# Side-chain replacements in a minibinder against THEM4

A phenylalanine at the end of a strand is the landmark of this site on acyl-coenzyme A thioesterase THEM4 from Nitrospirota. The site also takes in a helical stretch and nearby loops.

Target sequence: MEDDNYCFVCGEKNPHGLHLNFSFEEGKAFAELVTQKTHQGYKNIVHGGIISTLIDEAMVKTALLQGIPAITAEITVRFKNPLMVGERATVTATIEKMNKKIIETSAVVKKTDNTLIAEGHAKLLRQD

Starting minibinder, 64 residues: NKSDVYRLIANVGRRRVIFDFPEDALLLAFELAAFLRRIAPDVEITIYRPDGSVLATYRATARQ

Predicted structure:
Amino acid sequence: MEDDNYCFVCGEKNPHGLHLNFSFEEGKAFAELVTQKTHQGYKNIVHGGIISTLIDEAMVKTALLQGIPAITAEITVRFKNPLMVGERATVTATIEKMNKKIIETSAVVKKTDNTLIAEGHAKLLRQD
Amino acid sequence: NKSDVYRLIANVGRRRVIFDFPEDALLLAFELAAFLRRIAPDVEITIYRPDGSVLATYRATARQ
């Protein structure tokens, strides 16, 4: 089984992927998700895979929306607080460091009250 | 060295994915491990305790 997709919840090209609309301003990618019952993992808690997908997509978007093709080589997700079904979350991602081969990115997922749900860090391999 | 998190390290081919969970969220770590093994049969997972010791190891399932 070949899988070059970073989304563990969705797998490669999952038709149920989030497909969020990311905006990009001042080097940051941003999107919002209203969580639903279908995003549930353990009893009313949004599945960690959904959170991870959001984080991964946001970080890749920081490169892609600047016209830099890149793929994720390594991703770390740190879960801080649960996100409950029905809550709104935002993801914000930025490039921390870049050279000719590697882009290092970070992302945070927060609730509207600014509670930190999770943070991510990735190393992207440039394809240009 | 001691940390305040459980760490799940998943390796799929040449990809490495790391998940850190606060100490009170260990159940969610096991939930994620089970899910990853279901969607990626070739994943290898190790879960580490905050003190760095191995809590659990899951090897790739046979695919053929």
């Amino acid at each position: 089984m070949e899988d070059d997709n970073y989304c563990f919840v969705c797998g490669e090209k999952n038709p149920h992927g989030l497909h969020l609309n990311f905006s990009f301003e001042e080097g940051k990618a941003f999107a919002e998700l209203v969580t639903q019952k279908t995003h549930q993992g353990y009893k009313n808690i949004v599945h960690g895979g959904i959170i991870s997908t959001l984080i991964d997509e946001a970080m890749v978007k920081t490169a892609l929306l600047q016209g830099i093709p890149a793929i994720t080589a390594e991703i770390t997700v740190r879960f801080k607080n649960p996100l409950m079904v029905g809550e709104r979350a935002t993801v914000t991602a930025t490039i921390e460091k870049m050279n000719k081969k590697i882009i290092e990115t970070s992302a945070v997922v927060k609730k509207t009250d600014n509670t930190l749900i999770a943070e991510g860090h990735a190393k992207l391999l440039r394809q240009d | 060295n001691k940390s305040d998190v459980y760490r799940l390290i998943a390796n799929v081919g040449r990809r490495r994915v790391i998940f850190d969970f606060p100490e009170d969220a260990l159940l969610l770590a096991f939930e994620l491990a089970a899910f990853l093994r279901r969607i990626a049969p070739d994943v290898e997972i190790t879960i580490y305790r905050p003190d760095g010791s191995v809590l659990a190891t899951y090897r790739a399932t046979a695919r053929q």

Every structure and binding effect described here comes from computation, not from experiment. Each mutant is compared with the parent sequence, meaning the best design up to that point, and its replacements are kept only where stated. All replacements are in the binder.

## I18A

Problem: The starting binder has no reliably modelled position on the target, so Ile18, in its second strand, has no known contacts. What does trimming it to alanine do?

Solution: The replacement is predicted to be deleterious. The mutant cannot be placed reliably either, so contacts offer no explanation.

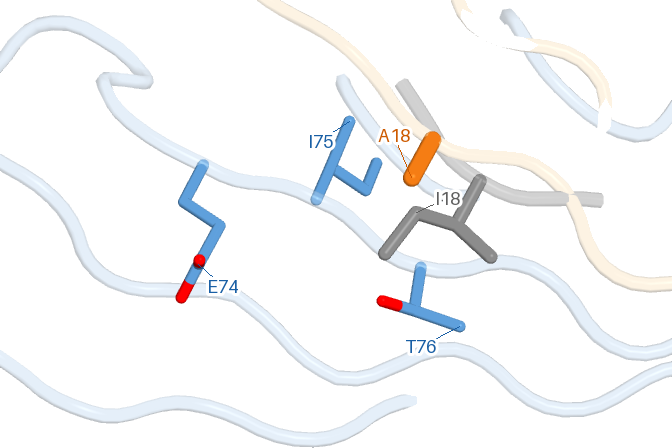
I18A beside target Glu74, Ile75 and Thr76, with the old side chain gray, the new one orange and target residues blue. The close-ups each come from a single predicted structure, whose polar contacts are dashed; the text follows the consensus of the predictions, so the two can differ.

## L28F and E31Y

Problem: Leu28 and Glu31, in the binder's first helix, likewise have no assignable partners. What if they become phenylalanine and tyrosine?

Solution: By the model, this mutant is less likely to bind. Its placement remains uncertain, and the two effects cannot be separated.

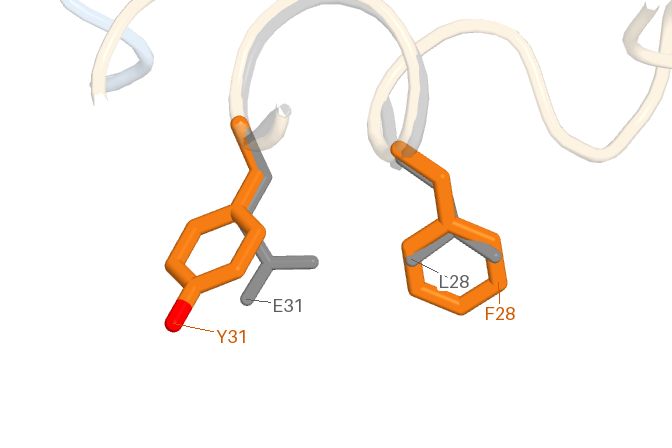
L28F and E31Y, with the old binder laid onto the new pose and no target residue close enough to draw.

## V17M

Problem: Val17, in the binder's second strand, is short and branched, again without known contacts. How does a longer, flexible methionine fare?

Solution: It is predicted to boost binding greatly, and the mutant becomes the parent sequence. The binder now has a well-defined position, with Met17 against target Ile75. The extra reach probably supplies a hydrophobic contact that helps seat the strand.

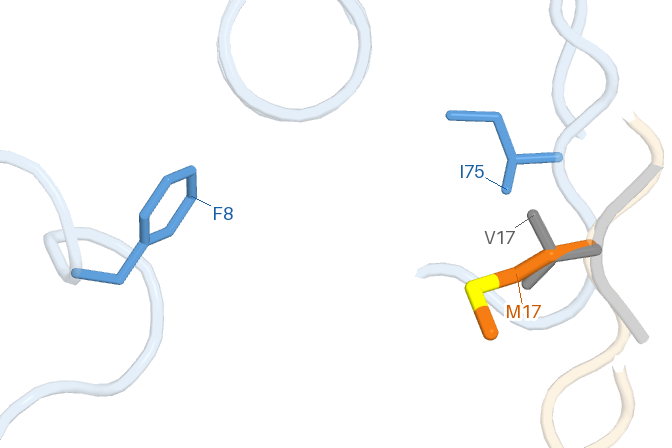
V17M with target Phe8 and Ile75.

## R15K and D20L

Problem: On the same strand, binder Arg15 forms a salt bridge with target Asp56 and touches Thr72. Binder Asp20 forms one with target Arg78, while its backbone hydrogen-bonds to Val77 and Phe79. What follows from lysine at 15 and leucine at 20?

Solution: The pair is predicted to be beneficial, and both enter the parent sequence. Lys15 keeps arginine's contacts. Leu20 retains the backbone bonds and, lacking the salt bridge, lies against target Thr76 and Arg78. Elsewhere, binder Leu32 reaches target Phe79, binder Arg7 no longer sits near the like charge of target Arg78, and binder Pro22 leaves target Lys80. Added nonpolar contact may explain the gain, though neither replacement is tested alone.

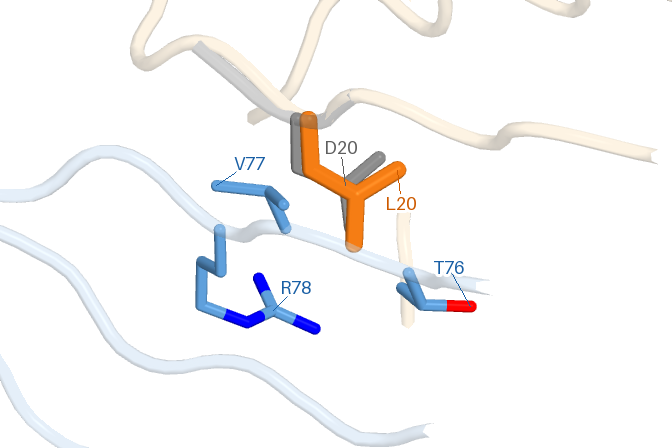
D20L with target Thr76, Val77 and Arg78.

## K15Y

Problem: Binder Lys15 pairs with the negative charge of target Asp56 and rests on Thr72. What does tyrosine do here?

Solution: The model finds the mutant less likely to bind. Tyr15 touches target Thr72 and Ala73 but forms no salt bridge, suggesting that the charge pair is worth more than the ring's contact.

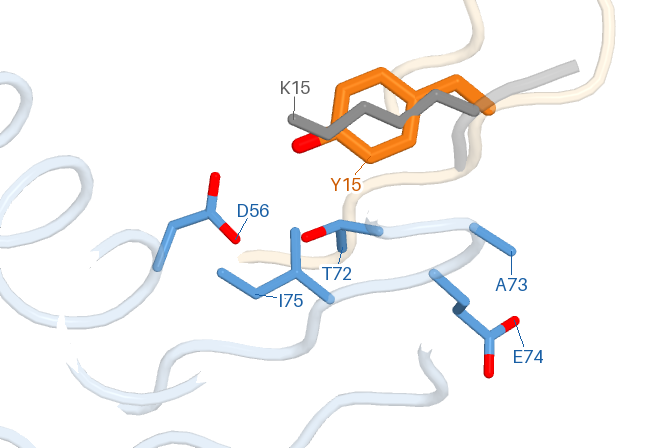
K15Y with target Asp56, Thr72 and Ala73.

## K2W and L32S

Problem: Binder Lys2, in a loop, has no lasting target contact, while Leu32, in the first helix, meets target Phe79. What happens with tryptophan at 2 and serine at 32?

Solution: Binding is predicted to diminish sharply. Trp2 finds no steady partner. Ser32 touches target Gly48 and hydrogen-bonds to the Gly49 backbone but loses Phe79, which binder Leu28 now contacts. Serine may be too small for this space, although tryptophan could share the blame.

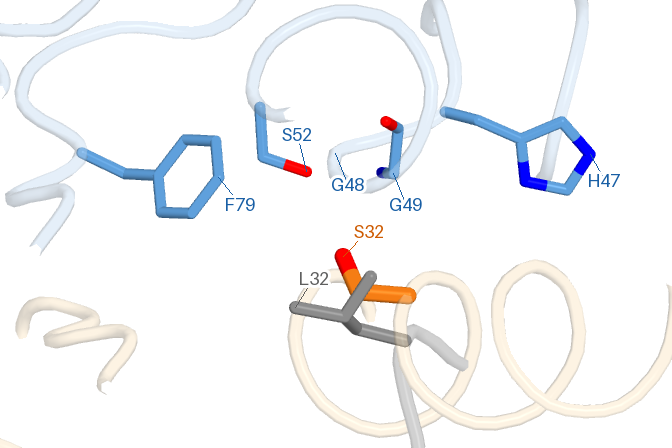
L32S with target Gly48, Gly49, Ser52 and Phe79.

## M17Y

Problem: Binder Met17 leans on target Ile75. How does an aromatic tyrosine compare?

Solution: Tyrosine is predicted to be deleterious, even though it keeps target Ile75 and adds Phe8. The contacts alone do not explain this. Perhaps methionine offers more reach than valine while adapting better than a rigid ring.

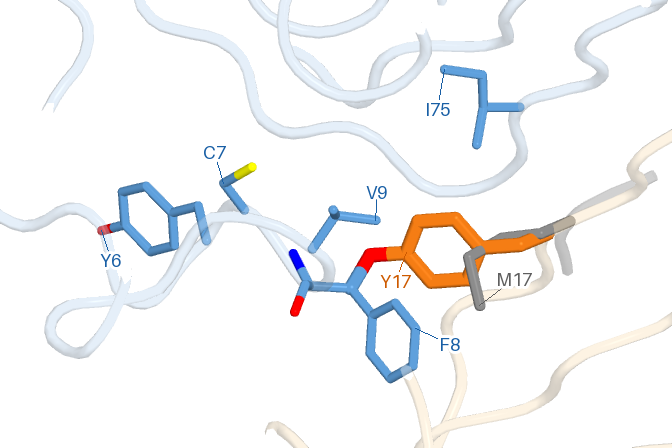
M17Y with target Tyr6, Cys7, Phe8, Val9 and Ile75.

## L32Q

Problem: Binder Leu32 makes a nonpolar contact with target Phe79. What is the effect of polar glutamine?

Solution: The replacement is predicted to be neutral, and the parent sequence keeps leucine. Gln32 trades target Phe79 for hydrogen bonds to Ser52 and the Gly49 backbone, while binder Phe19 gains contact with target Ser52. These and other shifts plausibly offset the loss.

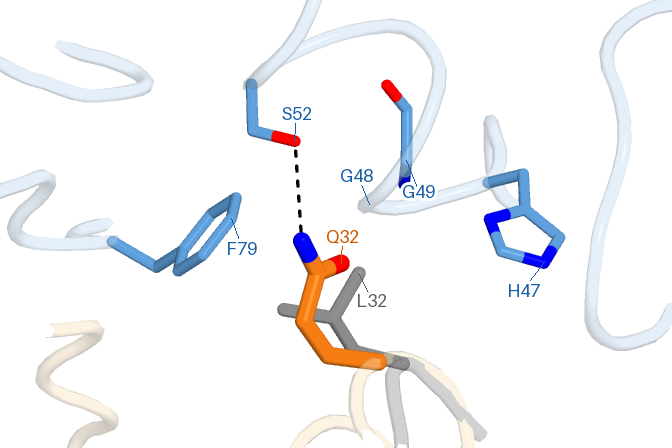
L32Q with target Gly49, Ser52 and Phe79.

## F21H and L32F

Problem: Binder Phe21, on the strand, and Leu32, on the helix, both touch target Phe79. What if they become histidine and phenylalanine?

Solution: This mutant is far less likely to bind, by the model. His21 still meets target Phe79, but binder Phe32 lies against target Gly48 instead, and binder Glu31 loses its contact with target Gly41 and its bond to the Tyr42 backbone. The bulkier ring may displace the helix, though histidine may also contribute.

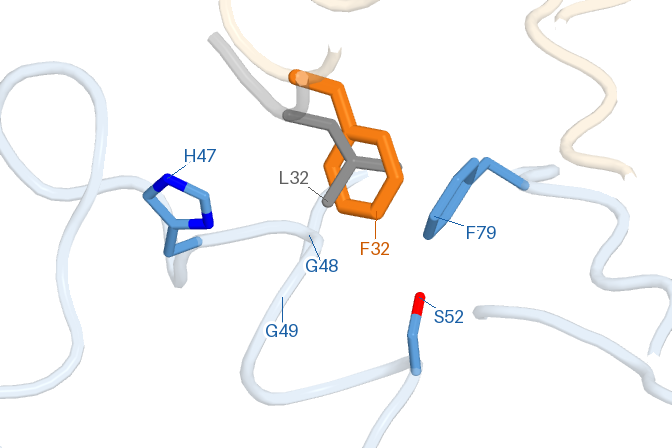
L32F with target His47, Gly48, Gly49 and Phe79.

## F19W and L32Y

Problem: Binder strand residue Phe19 covers target Val77 and shares target Phe79 with binder Leu32. How do tryptophan at 19 and tyrosine at 32 fare?

Solution: Together they are predicted to diminish binding. Trp19 keeps its partners and adds a hydrogen bond to target Ser52, while binder Tyr32 shifts to target His47, Gly48 and Gly49. Binder Leu27 no longer rests on target Tyr42, nor binder Glu31 on target Gly41, again hinting that bulk unsettles the helix.

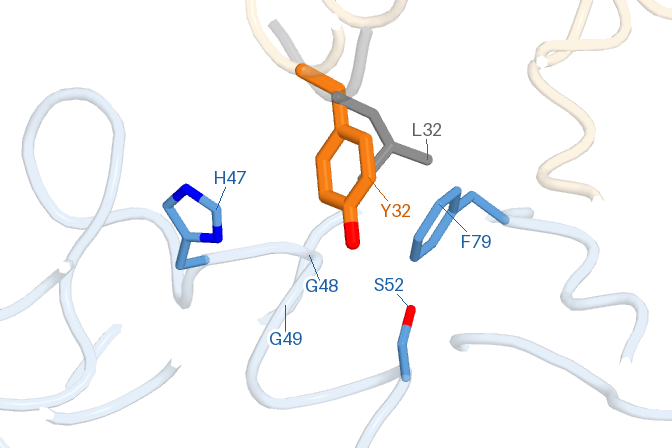
L32Y with target His47, Gly48, Gly49 and Phe79.

## L20P and F35L

Problem: Binder Leu20 touches target Thr76 and Arg78 and pairs with the backbone of Val77 and Phe79. Binder Phe35, in the helix, lies over target His47 and Gly49. What do proline at 20 and leucine at 35 do?

Solution: They are predicted to be strongly deleterious, and the binder can no longer be placed with confidence. Proline lacks the amide hydrogen used in strand pairing, a likely cause, although losing the ring at 35 may matter too.

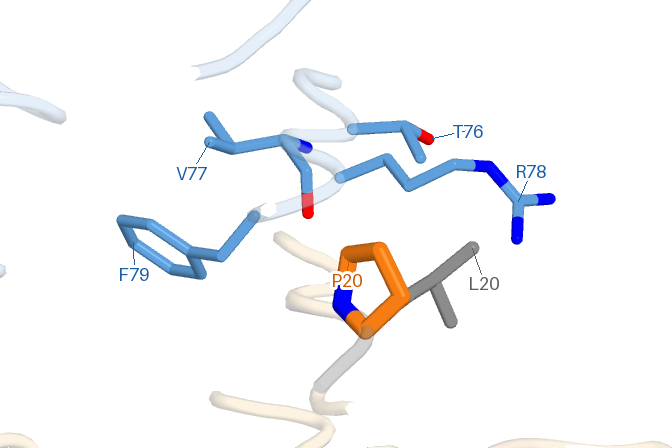
L20P, with the mutant laid onto the parent's pose, beside target Thr76, Val77, Arg78 and Phe79.

## P22I and E31H

Problem: Binder Pro22, on the strand, touches target Phe79. Binder Glu31 nestles against target Gly41, Tyr42 and His47 and hydrogen-bonds to the Tyr42 backbone. What comes of isoleucine at 22 and histidine at 31?

Solution: By the model, the mutant is much less likely to bind. No dependable arrangement emerges. Histidine may fail to reproduce glutamate's hold on the target loop, or proline's rigidity may be missed.

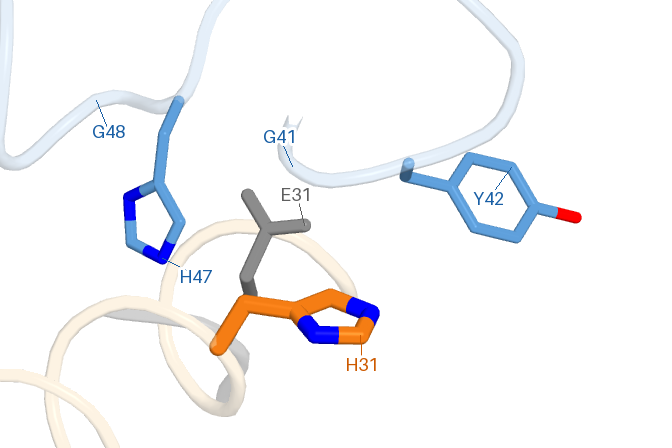
E31H with target Gly41, Tyr42, His47 and Gly48.

## E31G

Problem: What if binder Glu31 alone, with its contacts to target Gly41, Tyr42 and His47, is reduced to glycine?

Solution: Removing the side chain is predicted to diminish binding. Gly31 only grazes target Tyr42 and His47, and the hydrogen bond is gone. This suggests that glutamate anchors the helix to the loop, though glycine also tends to destabilize helices.

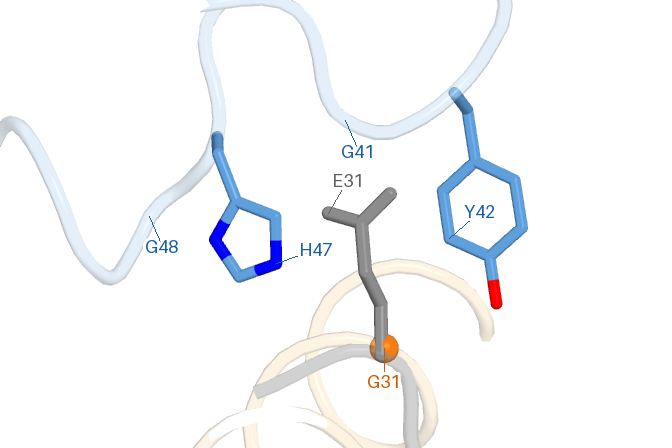
E31G with target Gly41, Tyr42, His47 and Gly48.

## L27W and E31Y

Problem: Binder Leu27 rests on target Tyr42, and binder Glu31, a helical turn away, holds the same target loop. How does that loop receive tryptophan at 27 and tyrosine at 31?

Solution: The combination is predicted to be highly deleterious. Trp27 has no persistent contact, and Tyr31 retains only target Gly41. The large rings apparently cannot fit the loop as the original pair does.

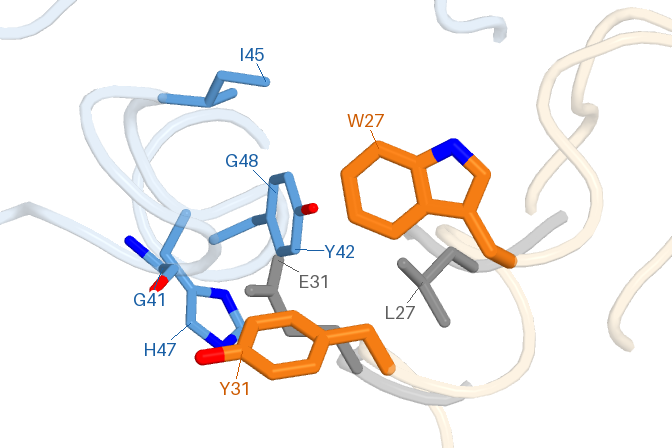
L27W and E31Y with target Gly41, Tyr42, Ile45 and His47.

## K2P and I18T

Problem: Binder Lys2 has no steady partner. Binder Ile18 pairs with the backbone of target Ile75 and Val77 and touches Thr76. What if they become proline and threonine?

Solution: The model rates this mutant less likely to bind. Thr18 keeps the same contacts and Pro2 gains none, but binder Leu32 loses target Phe79. The cause is unclear, although this result and I18A both fit a preference for a larger hydrophobic residue at 18.

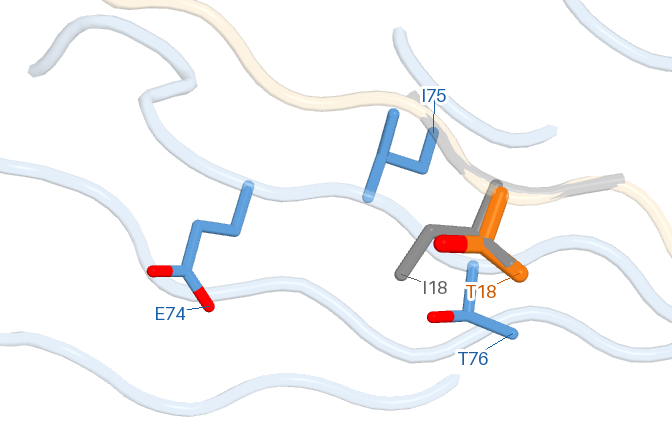
I18T with target Glu74, Ile75 and Thr76.

## K2R and F21I

Problem: Binder Lys2 stays unengaged, while binder Phe21 sits against target Phe79. What is the effect of arginine at 2 and isoleucine at 21?

Solution: The pair is predicted to boost binding and joins the parent sequence. Arg2 makes no lasting contact, and Ile21 merely brushes target Phe79. However, binder Leu28 now reaches that ring, binder Leu32 meets target Gly48, and binder Glu31 trades target Gly41 for a bond to the Gly48 backbone. A smaller residue at 21 may let the helix settle closer, but neither replacement can be credited alone.

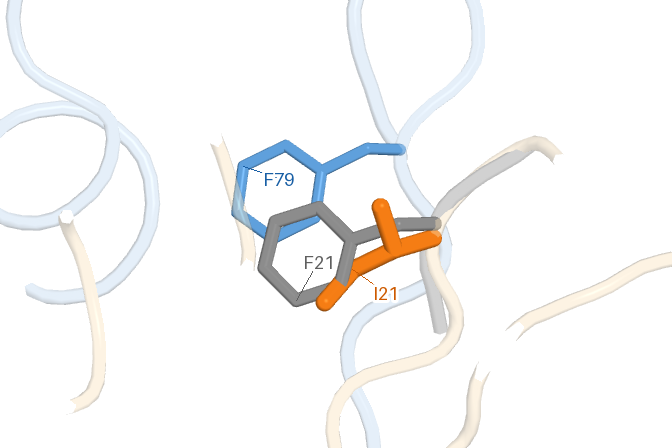
F21I with target Phe79.

## L20D and P22W

Problem: Binder Leu20 lies across target Thr76 and Arg78, and binder Pro22 meets target Phe79. What happens with aspartate back at 20 and tryptophan at 22?

Solution: Binding is predicted to diminish greatly. Asp20 keeps the backbone pairing and regains the salt bridge to target Arg78 but loses Thr76. Binder Trp22 spreads over target Phe79 through Pro82. Meanwhile, binder Leu27 loses a backbone hydrogen bond to target Tyr42, and binder Leu32 leaves target Gly48. The new strand contacts may come at the helix's expense.

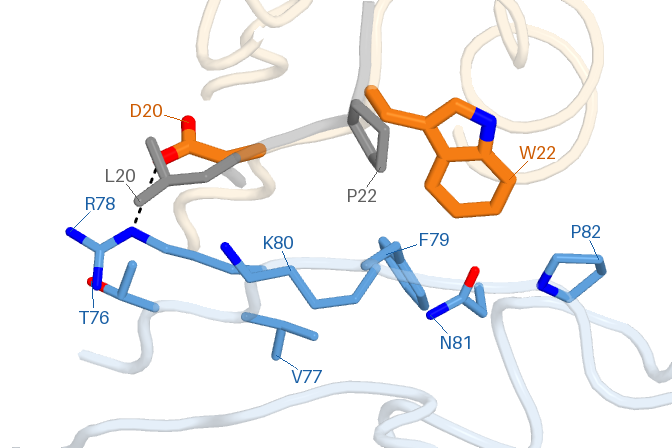
L20D and P22W with target Thr76 through Pro82.

## K15Y and E31H

Problem: Binder Lys15 bridges to target Asp56. Binder Glu31 bonds to the backbone of target Tyr42 and Gly48 and touches His47. How do tyrosine at 15 and histidine at 31 compare?

Solution: They are predicted to be deleterious. Tyr15 contacts target Thr72 and Ala73 without the salt bridge, and binder His31 only rests on target Tyr42. Lost polar interactions are the likely cost, though histidine's share is unknown.

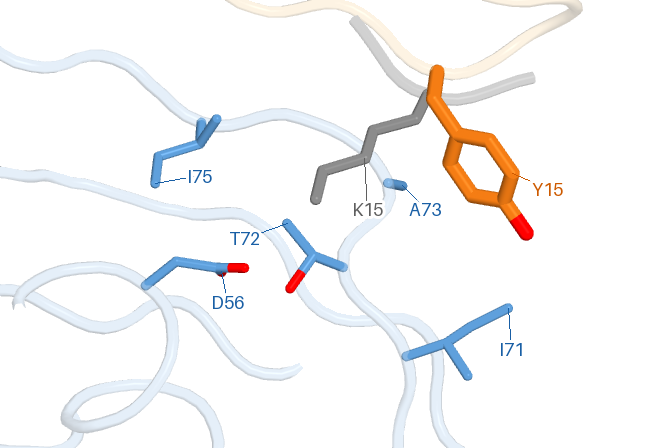
K15Y with target Asp56, Thr72 and Ala73.

## E31R and F35A

Problem: Binder Glu31 hydrogen-bonds to target Tyr42 and Gly48, and binder Phe35 covers target His47 and Gly49. What follows from arginine at 31 and alanine at 35?

Solution: The mutant is far less likely to bind, by the model, and its position becomes uncertain. Arginine's side chain cannot accept hydrogen bonds as glutamate's does, and alanine removes the ring, so the helix probably loses its footing.

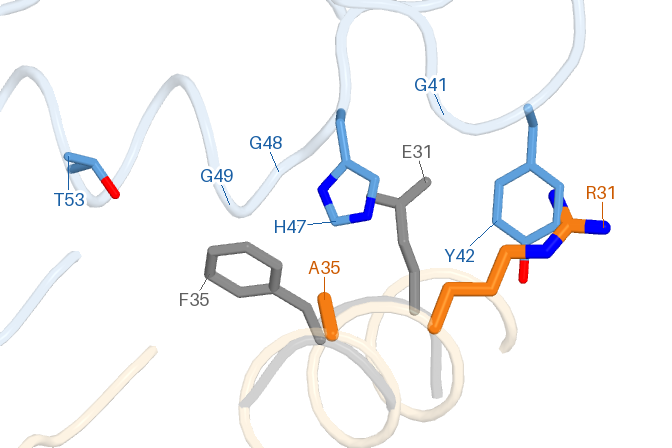
E31R and F35A, with the mutant laid onto the parent's pose, beside target Tyr42, His47, Gly48 and Gly49.

## K2R, R15K, V17M, D20L and F21I together

The best design of the series carries these five replacements and, by the model, is far more likely to bind than the start.

Final sequence: NRSDVYRLIANVGRKRMIFLIPEDALLLAFELAAFLRRIAPDVEITIYRPDGSVLATYRATARQ

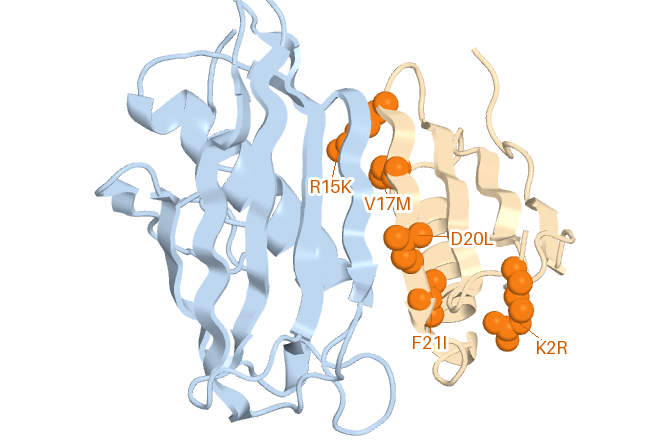
The whole final complex, target pale blue and binder pale orange, with side chains that differ from the start as orange spheres.

The predictions favor a binder strand whose residues 16, 18 and 20 pair with the target backbone from Ala73 to Phe79. Positive side chains suit one end, where binder Lys15 and Arg16 meet target Asp56 and Glu74. Hydrophobic binder residues follow: flexible Met17, the only replacement with an isolated predicted benefit, then Ile18, Phe19 and Leu20. Isoleucine at 21 is favored in the company of Arg2.

They also favor a binder helix with Leu27 on target Tyr42, glutamate at 31 bonding to the target backbone, and phenylalanine at 35 over target His47 and Gly49. Binder Phe19, Pro22, Leu28 and Leu32 surround target Phe79, and position 32 appears to suit a medium-sized side chain, either leucine or glutamine.

The predictions argue against tyrosine at binder positions 15 or 17 and against removing Glu31. Less certainly, since the evidence comes from paired replacements, they disfavor proline or aspartate at 20, larger residues at 22 or 27, serine or aromatic rings at 32, and a smaller residue at 35.